Side-chain replacements in a nanobody against an Hpt domain

The target is an Hpt domain-containing protein from Paracoccaceae: MSGMIAWSRVNELREEIGNEDFDEVVALLLREVEEVIGRLRDAPEIERMEADLHFVKGSALNLGFRSLAELCDLGERQCAAGAANEVRLEEIIGAYERSKTRFQSEMPRFLGS

The starting nanobody is: QVQLVESGGGLVQAGGSLRLSCAASGSILRILSMGWYRQAPGKERELVAAIRRGGSTNYADSVKGRFTISRDNAKNTVYLQMNSLKPEDTAVYYCNFEPVIRRGLRVVRESYWGKGTPVTVSS

Modelled complex:
């Protein structure tokens, strides 16, 4: 069984934000993550990478993207240890794309009508 | 931190007009709701008007048709145009913003209030 999306966390976010505004906030989070993912894909910068991975990790945790959050956490720690060149950007980007696809396909089942 | 600054209150004759404004500053991801509440002496604070980011509005029945709320998203500012003022509009008016912010790794919706701006409508 996939544990890719922590739907209990997503429901906690929905309760925090409110049903009326939840969809807008999710869309905002996804757009911001995609902008950072795009930069990491196209023009990664060593001096920005720790902050970028920290940002993506935070957004992933809020959206229940469990695998993405774990990969970003590892990458963030690698940057802090001076090993930014060891960050596996392709794995991080792939985890995002899979998580987004799973989130969109499962959302009607777990978040309602 | 988010800080709110209100302006535009004062003393006005019945039938007159005032324009309130409230600007938010600080580290804000998005402001979903902006609004105005008022509190007269001895009464509970009540909603006057609110406006969402998409432009939909909600007004208290007692002000509908006389008050107009608007927002400037670029300036994080909300306005309340108060026309045809009545003595019963006398109150302290408070702006309220509901921003979405990042607090550590969490995304949260919080509520911030201005200090209040007095409005007195004399007969």
């Amino acid at each position: 069984m996939s544990g890719m999306i922590a739907w209990s966390r997503v429901n906690e976010l929905r309760e925090e934000i409110g049903n009326e505004d939840f969809d807008e906030v999710v869309a905002l989070l996804l757009r911001e993550v995609e902008e950072v993912i795009g930069r990491l894909r196209d023009a990664p910068e060593i001096e920005r990478m720790e902050a970028d991975l920290h940002f993506v990790k935070g957004s992933a945790l809020n959206l229940g993207f469990r695998s993405l959050a774990e990969l970003c956490d590892l990458g963030e720690r690698q940057c802090a240890a001076g090993a930014a060149n060891e960050v596996r950007l392709e794995e991080i980007i792939g985890a995002y794309e899979r998580s987004k696809t799973r989130f969109q396909s499962e959302m009607p089942r777990f978040l309602g009508s | 931190q988010v800080q709110l600054v209100e302006s535009g209150g004062g003393l006005v004759q019945a039938g007159g007009s005032l324009r309130l404004s409230c600007a938010a500053s600080g580290s804000i991801l998005r402001i979903l709701s902006m609004g105005w509440y008022r509190q007269a002496p001895g009464k509970e604070r009540e909603l006057v008007a609110a406006i969402r980011r998409g432009g939909s509005t909600n007004y208290a029945d007692s002000v509908k048709g006389r008050f107009t709320i608007s927002r400037d998203n670029a300036k994080n500012t909300v306005y309340l145009q108060m026309n045809s003022l009545k003595p019963e509009d006398t109150a302290v008016y408070y702006c309220n913003f509901e921003p979405v912010i990042r607090r550590g790794l969490r995304v949260v919706r919080e509520s911030y209030w201005g200090k209040g701006t007095p409005v007195t409508v004399s007969s």

The site is a helical surface. It includes the target's acidic E12, E16, D21 and E24, nonpolar L13, I17, V25, L28 and L29, and a stretch from H54 to N62. The nanobody approaches it mainly through CDR1 and CDR3. Numbering runs sequentially along each chain, with no antibody scheme.

Every structure and outcome here is computed, and nothing comes from a binding measurement. Each trial makes replacements in the nanobody and compares the result with the baseline, the best design up to that point.

Trial 1, L29I/L105M, ranks lower than the starting design. In CDR1, isoleucine keeps the leucine's contact with the target's L28. In CDR3, methionine still lies against the target's H54 and G58 and reaches K57 and L61 too, but the binder's R102 loses its hydrogen bond to the target's S59. The effects of the two replacements cannot be separated here.

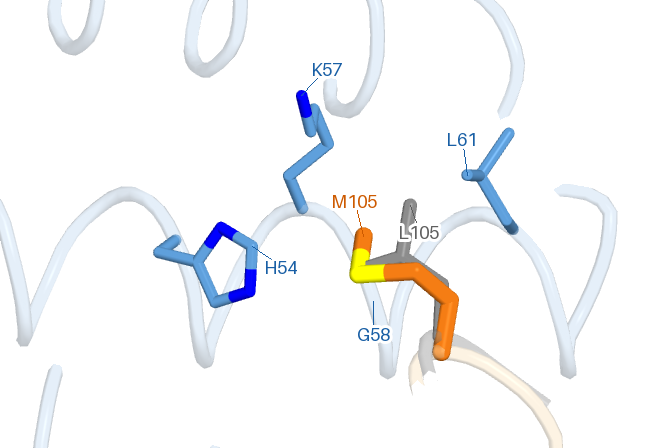
L105M beside the target's H54, K57, G58 and L61, with the old side chain gray, the new one orange and target residues blue. Each close-up shows one of several predicted models, with close polar atoms joined by dashes; the text follows the consensus of the predictions, so the two can differ.

Trial 2 is R109K, and it ranks about level with the baseline. Lysine reproduces the arginine's salt bridge to the target's D21, its contact with I17 and its hydrogen bond to the I17 backbone. Either long, positive side chain seems to serve, and arginine stays.

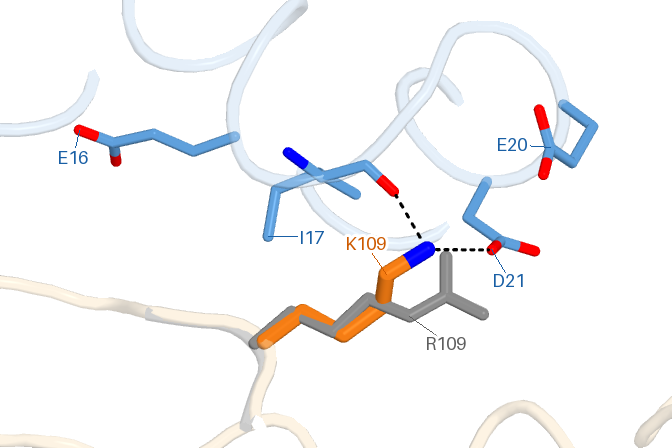
R109K with the target's E16, I17, E20 and D21.

In trial 3, R102F is predicted to strengthen binding. Arginine touches the target's F55 and makes a salt bridge to E32 and a hydrogen bond to S59. Phenylalanine gives up those polar links and rests against F55 and G58. Glycine has no side chain, so it plausibly leaves room for a flat ring against the helix. Nearby, the binder's R106 gains a salt bridge to the target's E12, while its L105 leaves the target's H54. F102 joins the baseline.

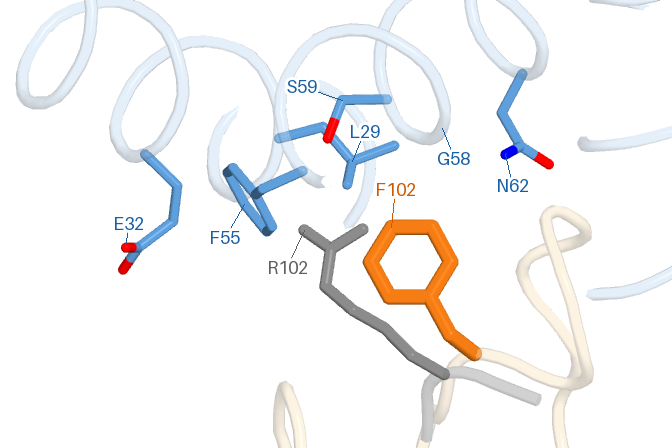
R102F among the target's L29, E32, F55, G58, S59 and N62.

Trial 4, I31P/L105M, ranks far lower. Neither residue at binder position 31 holds a lasting contact with the target, and M105 adds the target's H54 to the leucine's current partners, K57, G58 and L61. These contacts do not explain the drop. Proline restricts the backbone and might distort CDR1, but it is not tested alone.

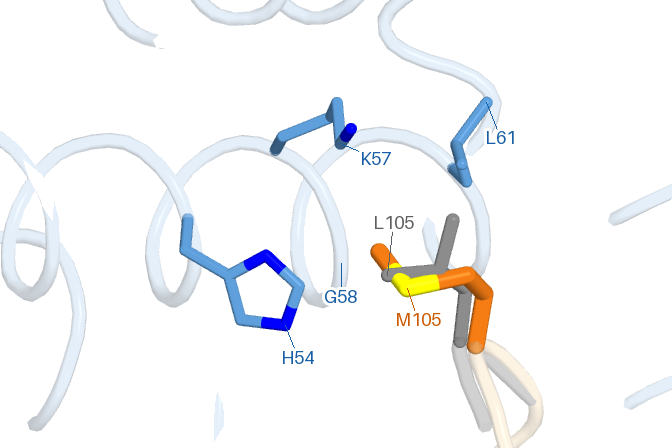
L105M against the target's H54, K57, G58 and L61.

With L29E/L105H, trial 5, predicted binding is essentially unchanged. The binder's L29 only grazes the target's L28 and F55, and glutamate finds no regular partner. H105 keeps the target's L61, leaves K57 and G58, and swaps a backbone hydrogen bond to N62 for one to R9. The pose shifts, and the binder's R30 pairs with the target's E32. Gains and losses may cancel, and the baseline stands.

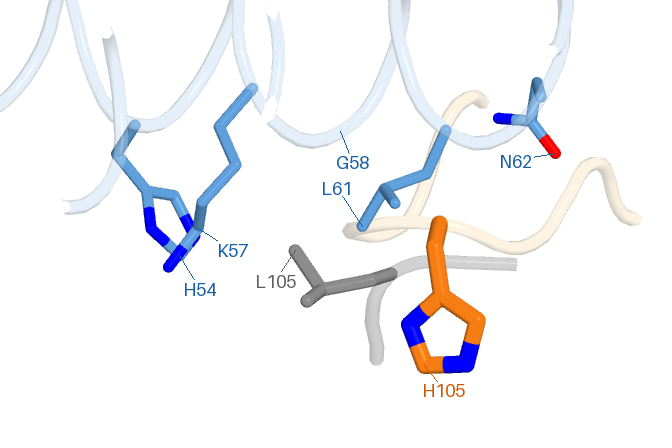
L105H near the target's H54, K57, G58, L61 and N62.

Trial 6, F102S, is predicted to destabilize the complex severely. The variant cannot be placed on the target with confidence, so there are no new contacts to interpret. Small, polar serine presumably cannot replace the ring's cover over the target's F55 and G58.

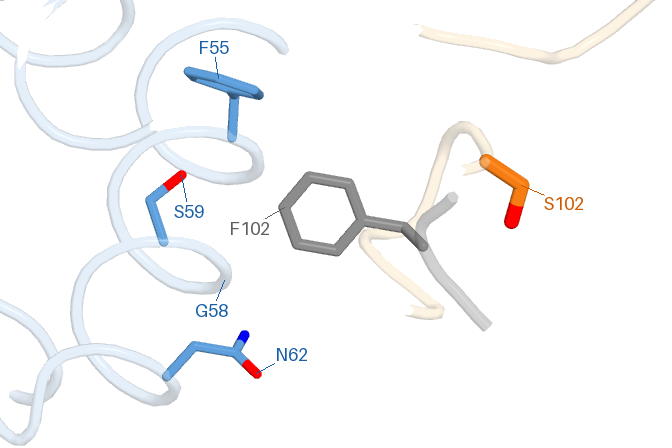
F102S laid onto the earlier design's pose, with the target's F55, G58, S59 and N62.

L29F, in trial 7, ranks lower. The ring meets the target's L28, L29 and E32, where leucine makes only glancing contact, and the binder's F102 now reaches the target's L29. The contacts give no clear reason for the loss, a reminder that touching more of the target need not help.

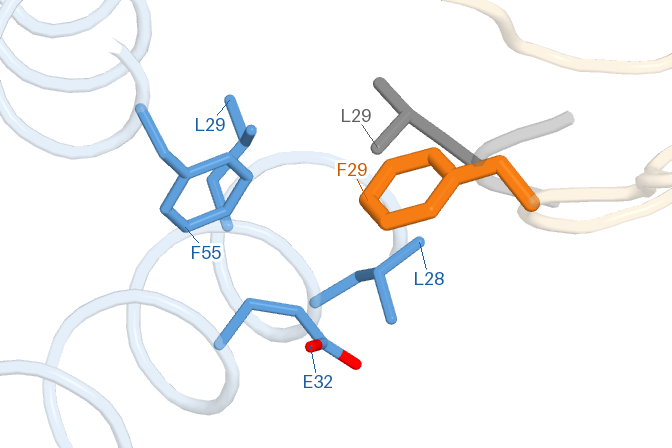
L29F with the target's L28, L29, E32 and F55.

Trial 8 introduces R30M, which is predicted to stabilize the complex. Arginine touches the target's L28 but sits near R31, another positive charge. Methionine lies along the target's E24, V25 and L28. Removing the repulsion and fitting a flexible, nonpolar chain to this patch probably both contribute. M30 is carried forward.

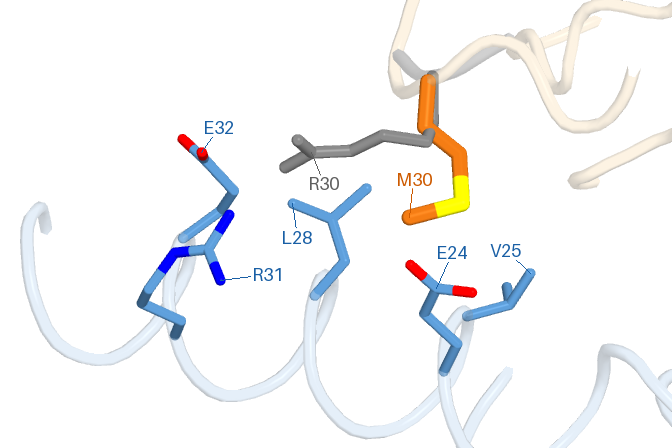
R30M beside the target's E24, V25, L28, R31 and E32.

Trial 9, R106Y, is predicted to weaken binding. Here too an arginine sits near a positive target residue, R9, but this one also forms a salt bridge with E12. Tyrosine rests against R9 and loses the bridge, suggesting that the attraction is worth more than relief from the repulsion.

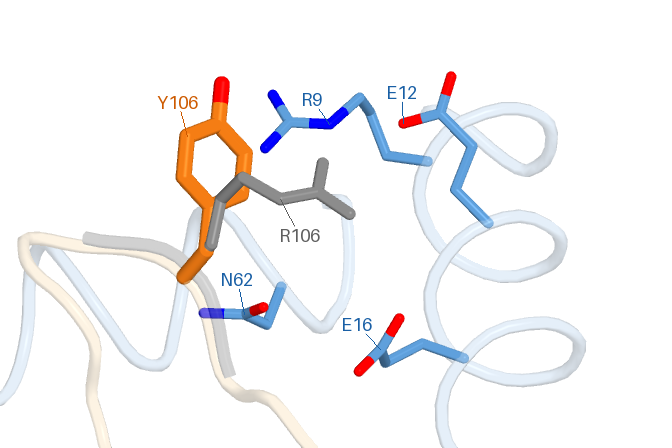
R106Y with the target's R9, E12, E16 and N62.

For trial 10, R53Y/F102I, the ranking falls sharply. In CDR2, tyrosine still touches the target's E24 but cannot keep the arginine's salt bridge to it. Branched I102 only brushes the target's F55 and no longer covers G58. Either loss could matter.

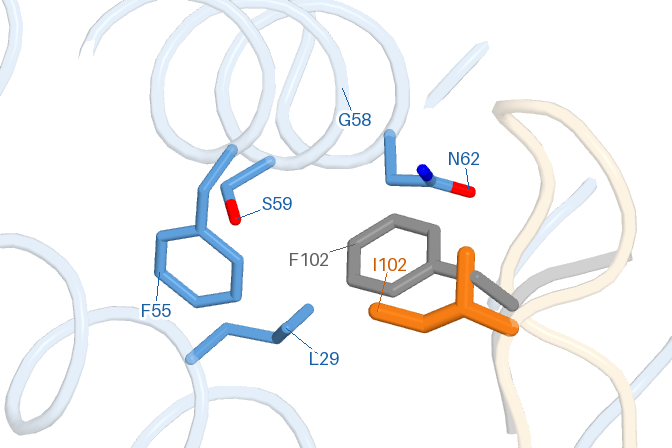
F102I among the target's L29, F55, G58, S59 and N62.

Trial 11 makes L105M alone, with no appreciable change in rank. Methionine again adds the target's H54 and keeps the backbone hydrogen bond to N62, but leucine stays in the baseline. This points toward L29I and I31P as the liabilities in trials 1 and 4, although those baselines differ from this one.

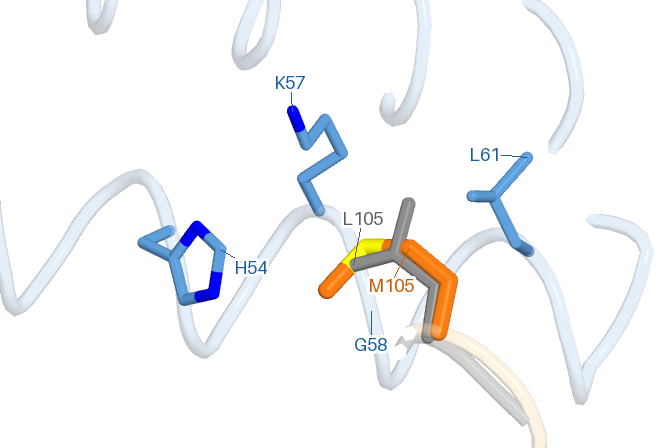
L105M alongside the target's H54, K57, G58 and L61.

In trial 12, L32Y/R53Y is predicted to weaken binding greatly. Y32 touches the target's D21, as leucine does, while Y53 again forfeits the salt bridge to E24. The binder's M30 also loses contact with the target's E24, and its R106 lets go of E12. R53Y now appears in two large drops, which makes it suspect without isolating it.

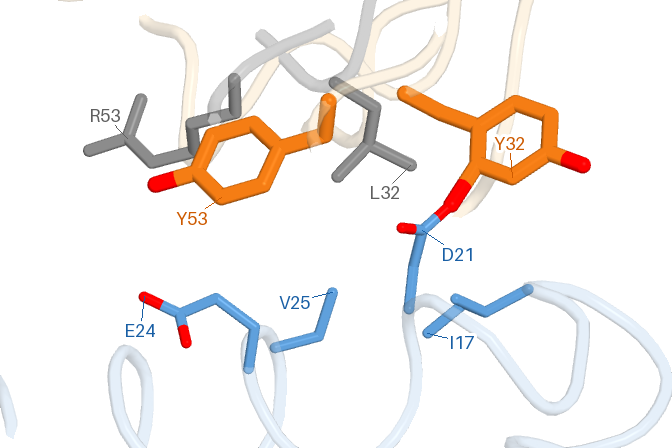
L32Y/R53Y with the target's I17, D21, E24 and V25.

Trial 13, P99V/V108R, ranks higher. Binder position 99 has no persistent target contact with either residue. At 108, arginine keeps the valine's contact with the target's E16 and adds a salt bridge to it. That pairing is the visible explanation, but removing a proline could also help CDR3 settle. Both replacements enter the baseline.

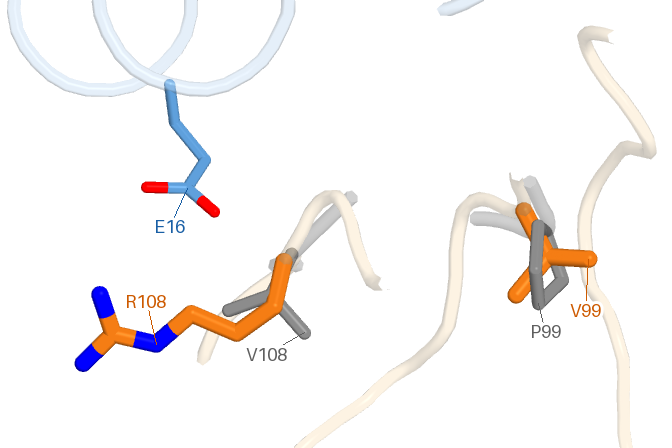
P99V/V108R with the target's E16.

R106K, trial 14, leaves predicted binding about where it is. Lysine preserves the salt bridge to the target's E12 and avoids the close approach to R9. Together with the tyrosine result, this suggests that positive charge is what counts here. R106 is retained.

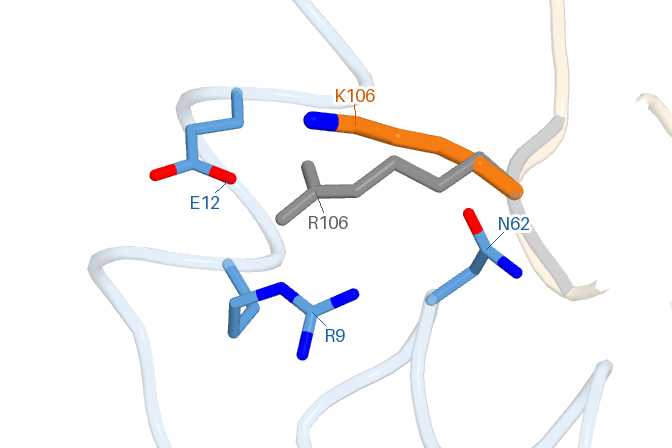
R106K near the target's R9, E12 and N62.

Trial 15, R106K/V107K, ranks much lower. No reliable bound arrangement emerges. Since R106K alone is tolerated on this baseline, V107K is the likely cause. Valine nestles against the target's L13, L29 and N62, a largely nonpolar spot where burying a lysine's charge should be costly.

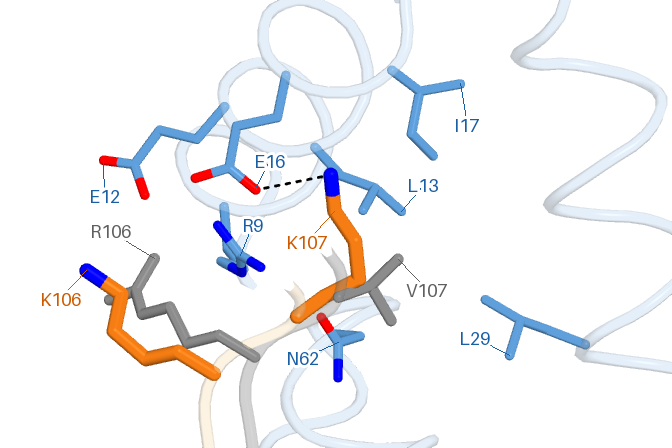
R106K/V107K among the target's R9, E12, L13, E16, I17, L29 and N62.

Trial 16 combines L32K/L105I and is predicted to destabilize the complex strongly. K32 forms salt bridges with the target's E20 and D21, but the binder's R109 loses its own bridge to D21, so the two may compete. I105 keeps the target's L61 and the backbone bond to N62 while withdrawing from K57 and G58. Either replacement could be responsible.

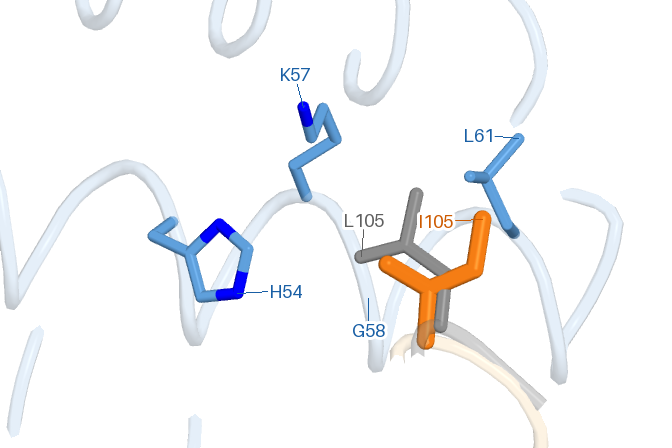
L105I with the target's H54, K57, G58 and L61.

In trial 17, R109Y ranks far below the baseline. Tyrosine keeps a backbone hydrogen bond to the target's E16 and leans on that residue, but loses the salt bridge to D21 and the hold on I17, including the bond to its backbone. Lysine preserved those interactions earlier, so a long chain with a positive tip appears to be the requirement.

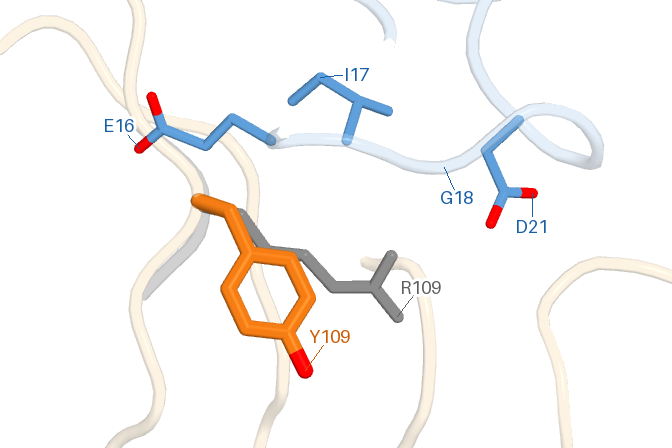
R109Y beside the target's E16, I17, G18 and D21.

Trial 18, F102Y, is predicted to weaken binding. The added hydroxyl allows a hydrogen bond to the target's E32, and the ring stays on F55 but leaves G58. The binder's L105 trades the target's K57 and L61 for H54, and its R109 loses the bridge to D21. Accommodating the hydroxyl may pull CDR3 out of place.

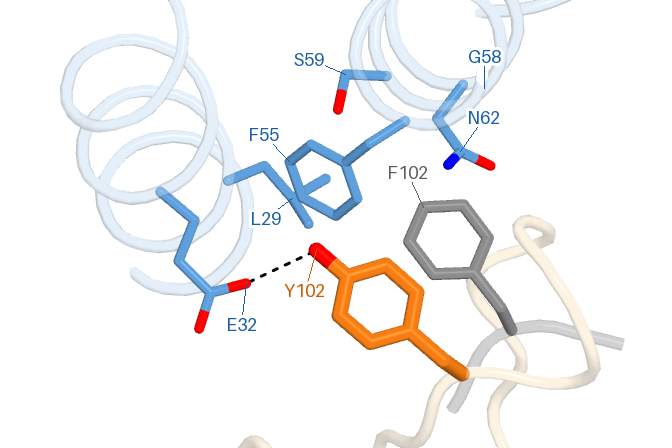
F102Y with the target's L29, E32, F55, G58, S59 and N62.

Trial 19, F102K, ranks lower. Lysine only skims the target's E32 and F55. The binder's L105 again slips off the target's K57 and L61, and its R106 loses the bridge to E12. Like arginine, a flexible charged chain seems a poorer match for this surface than phenylalanine.

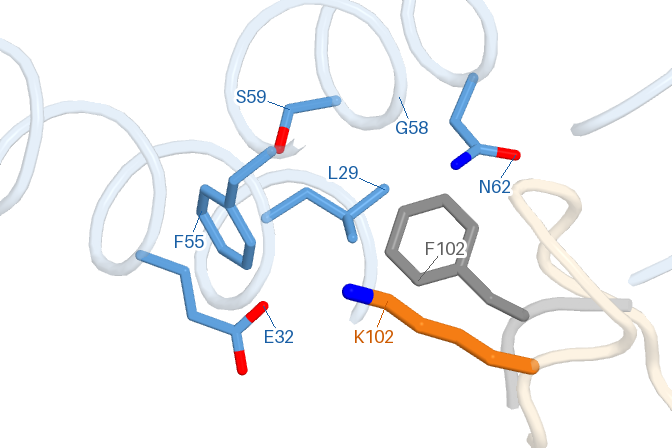
F102K against the target's L29, E32, F55, G58, S59 and N62.

The best design overall comes from trial 13 and carries R30M/P99V/F102/V108R_FIX

Its sequence is: QVQLVESGGGLVQAGGSLRLSCAASGSILMILSMGWYRQAPGKERELVAAIRRGGSTNYADSVKGRFTISRDNAKNTVYLQMNSLKPEDTAVYYCNFEVVIFRGLRVRRESYWGKGTPVTVSS

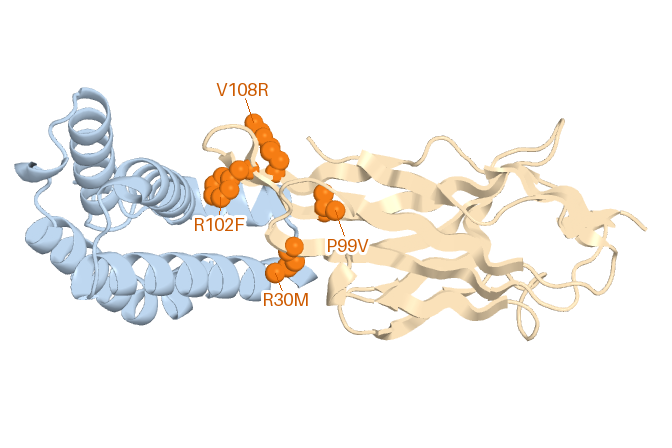
The whole final complex, with the target pale blue, the binder pale orange and the side chains that differ from the start as orange spheres.

Against this target, the predictions favor nonpolar contacts supported by well-placed positive charges. Binder position 102 does best with phenylalanine over the target's F55 and G58, and position 30 does better with methionine than arginine along V25 and L28. The binder's V107 suits the spot by the target's L13 and L29, while leucine or methionine serves at 105, beside G58 and L61. Both positions also make backbone hydrogen bonds to the target's N62.

For the acidic residues, the predictions favor arginine or lysine at binder positions 106 and 109, facing the target's E12 and D21. Arginines at 108 and 53, facing its E16 and E24, look useful too, though the evidence comes only from paired replacements.

They disfavor tyrosine in place of those charges, small or polar side chains at 102, phenylalanine at binder position 29, and probably charge at 107 and proline at 31. An extra contact or salt bridge is no guarantee of better predicted binding, especially when it displaces one the binder already makes.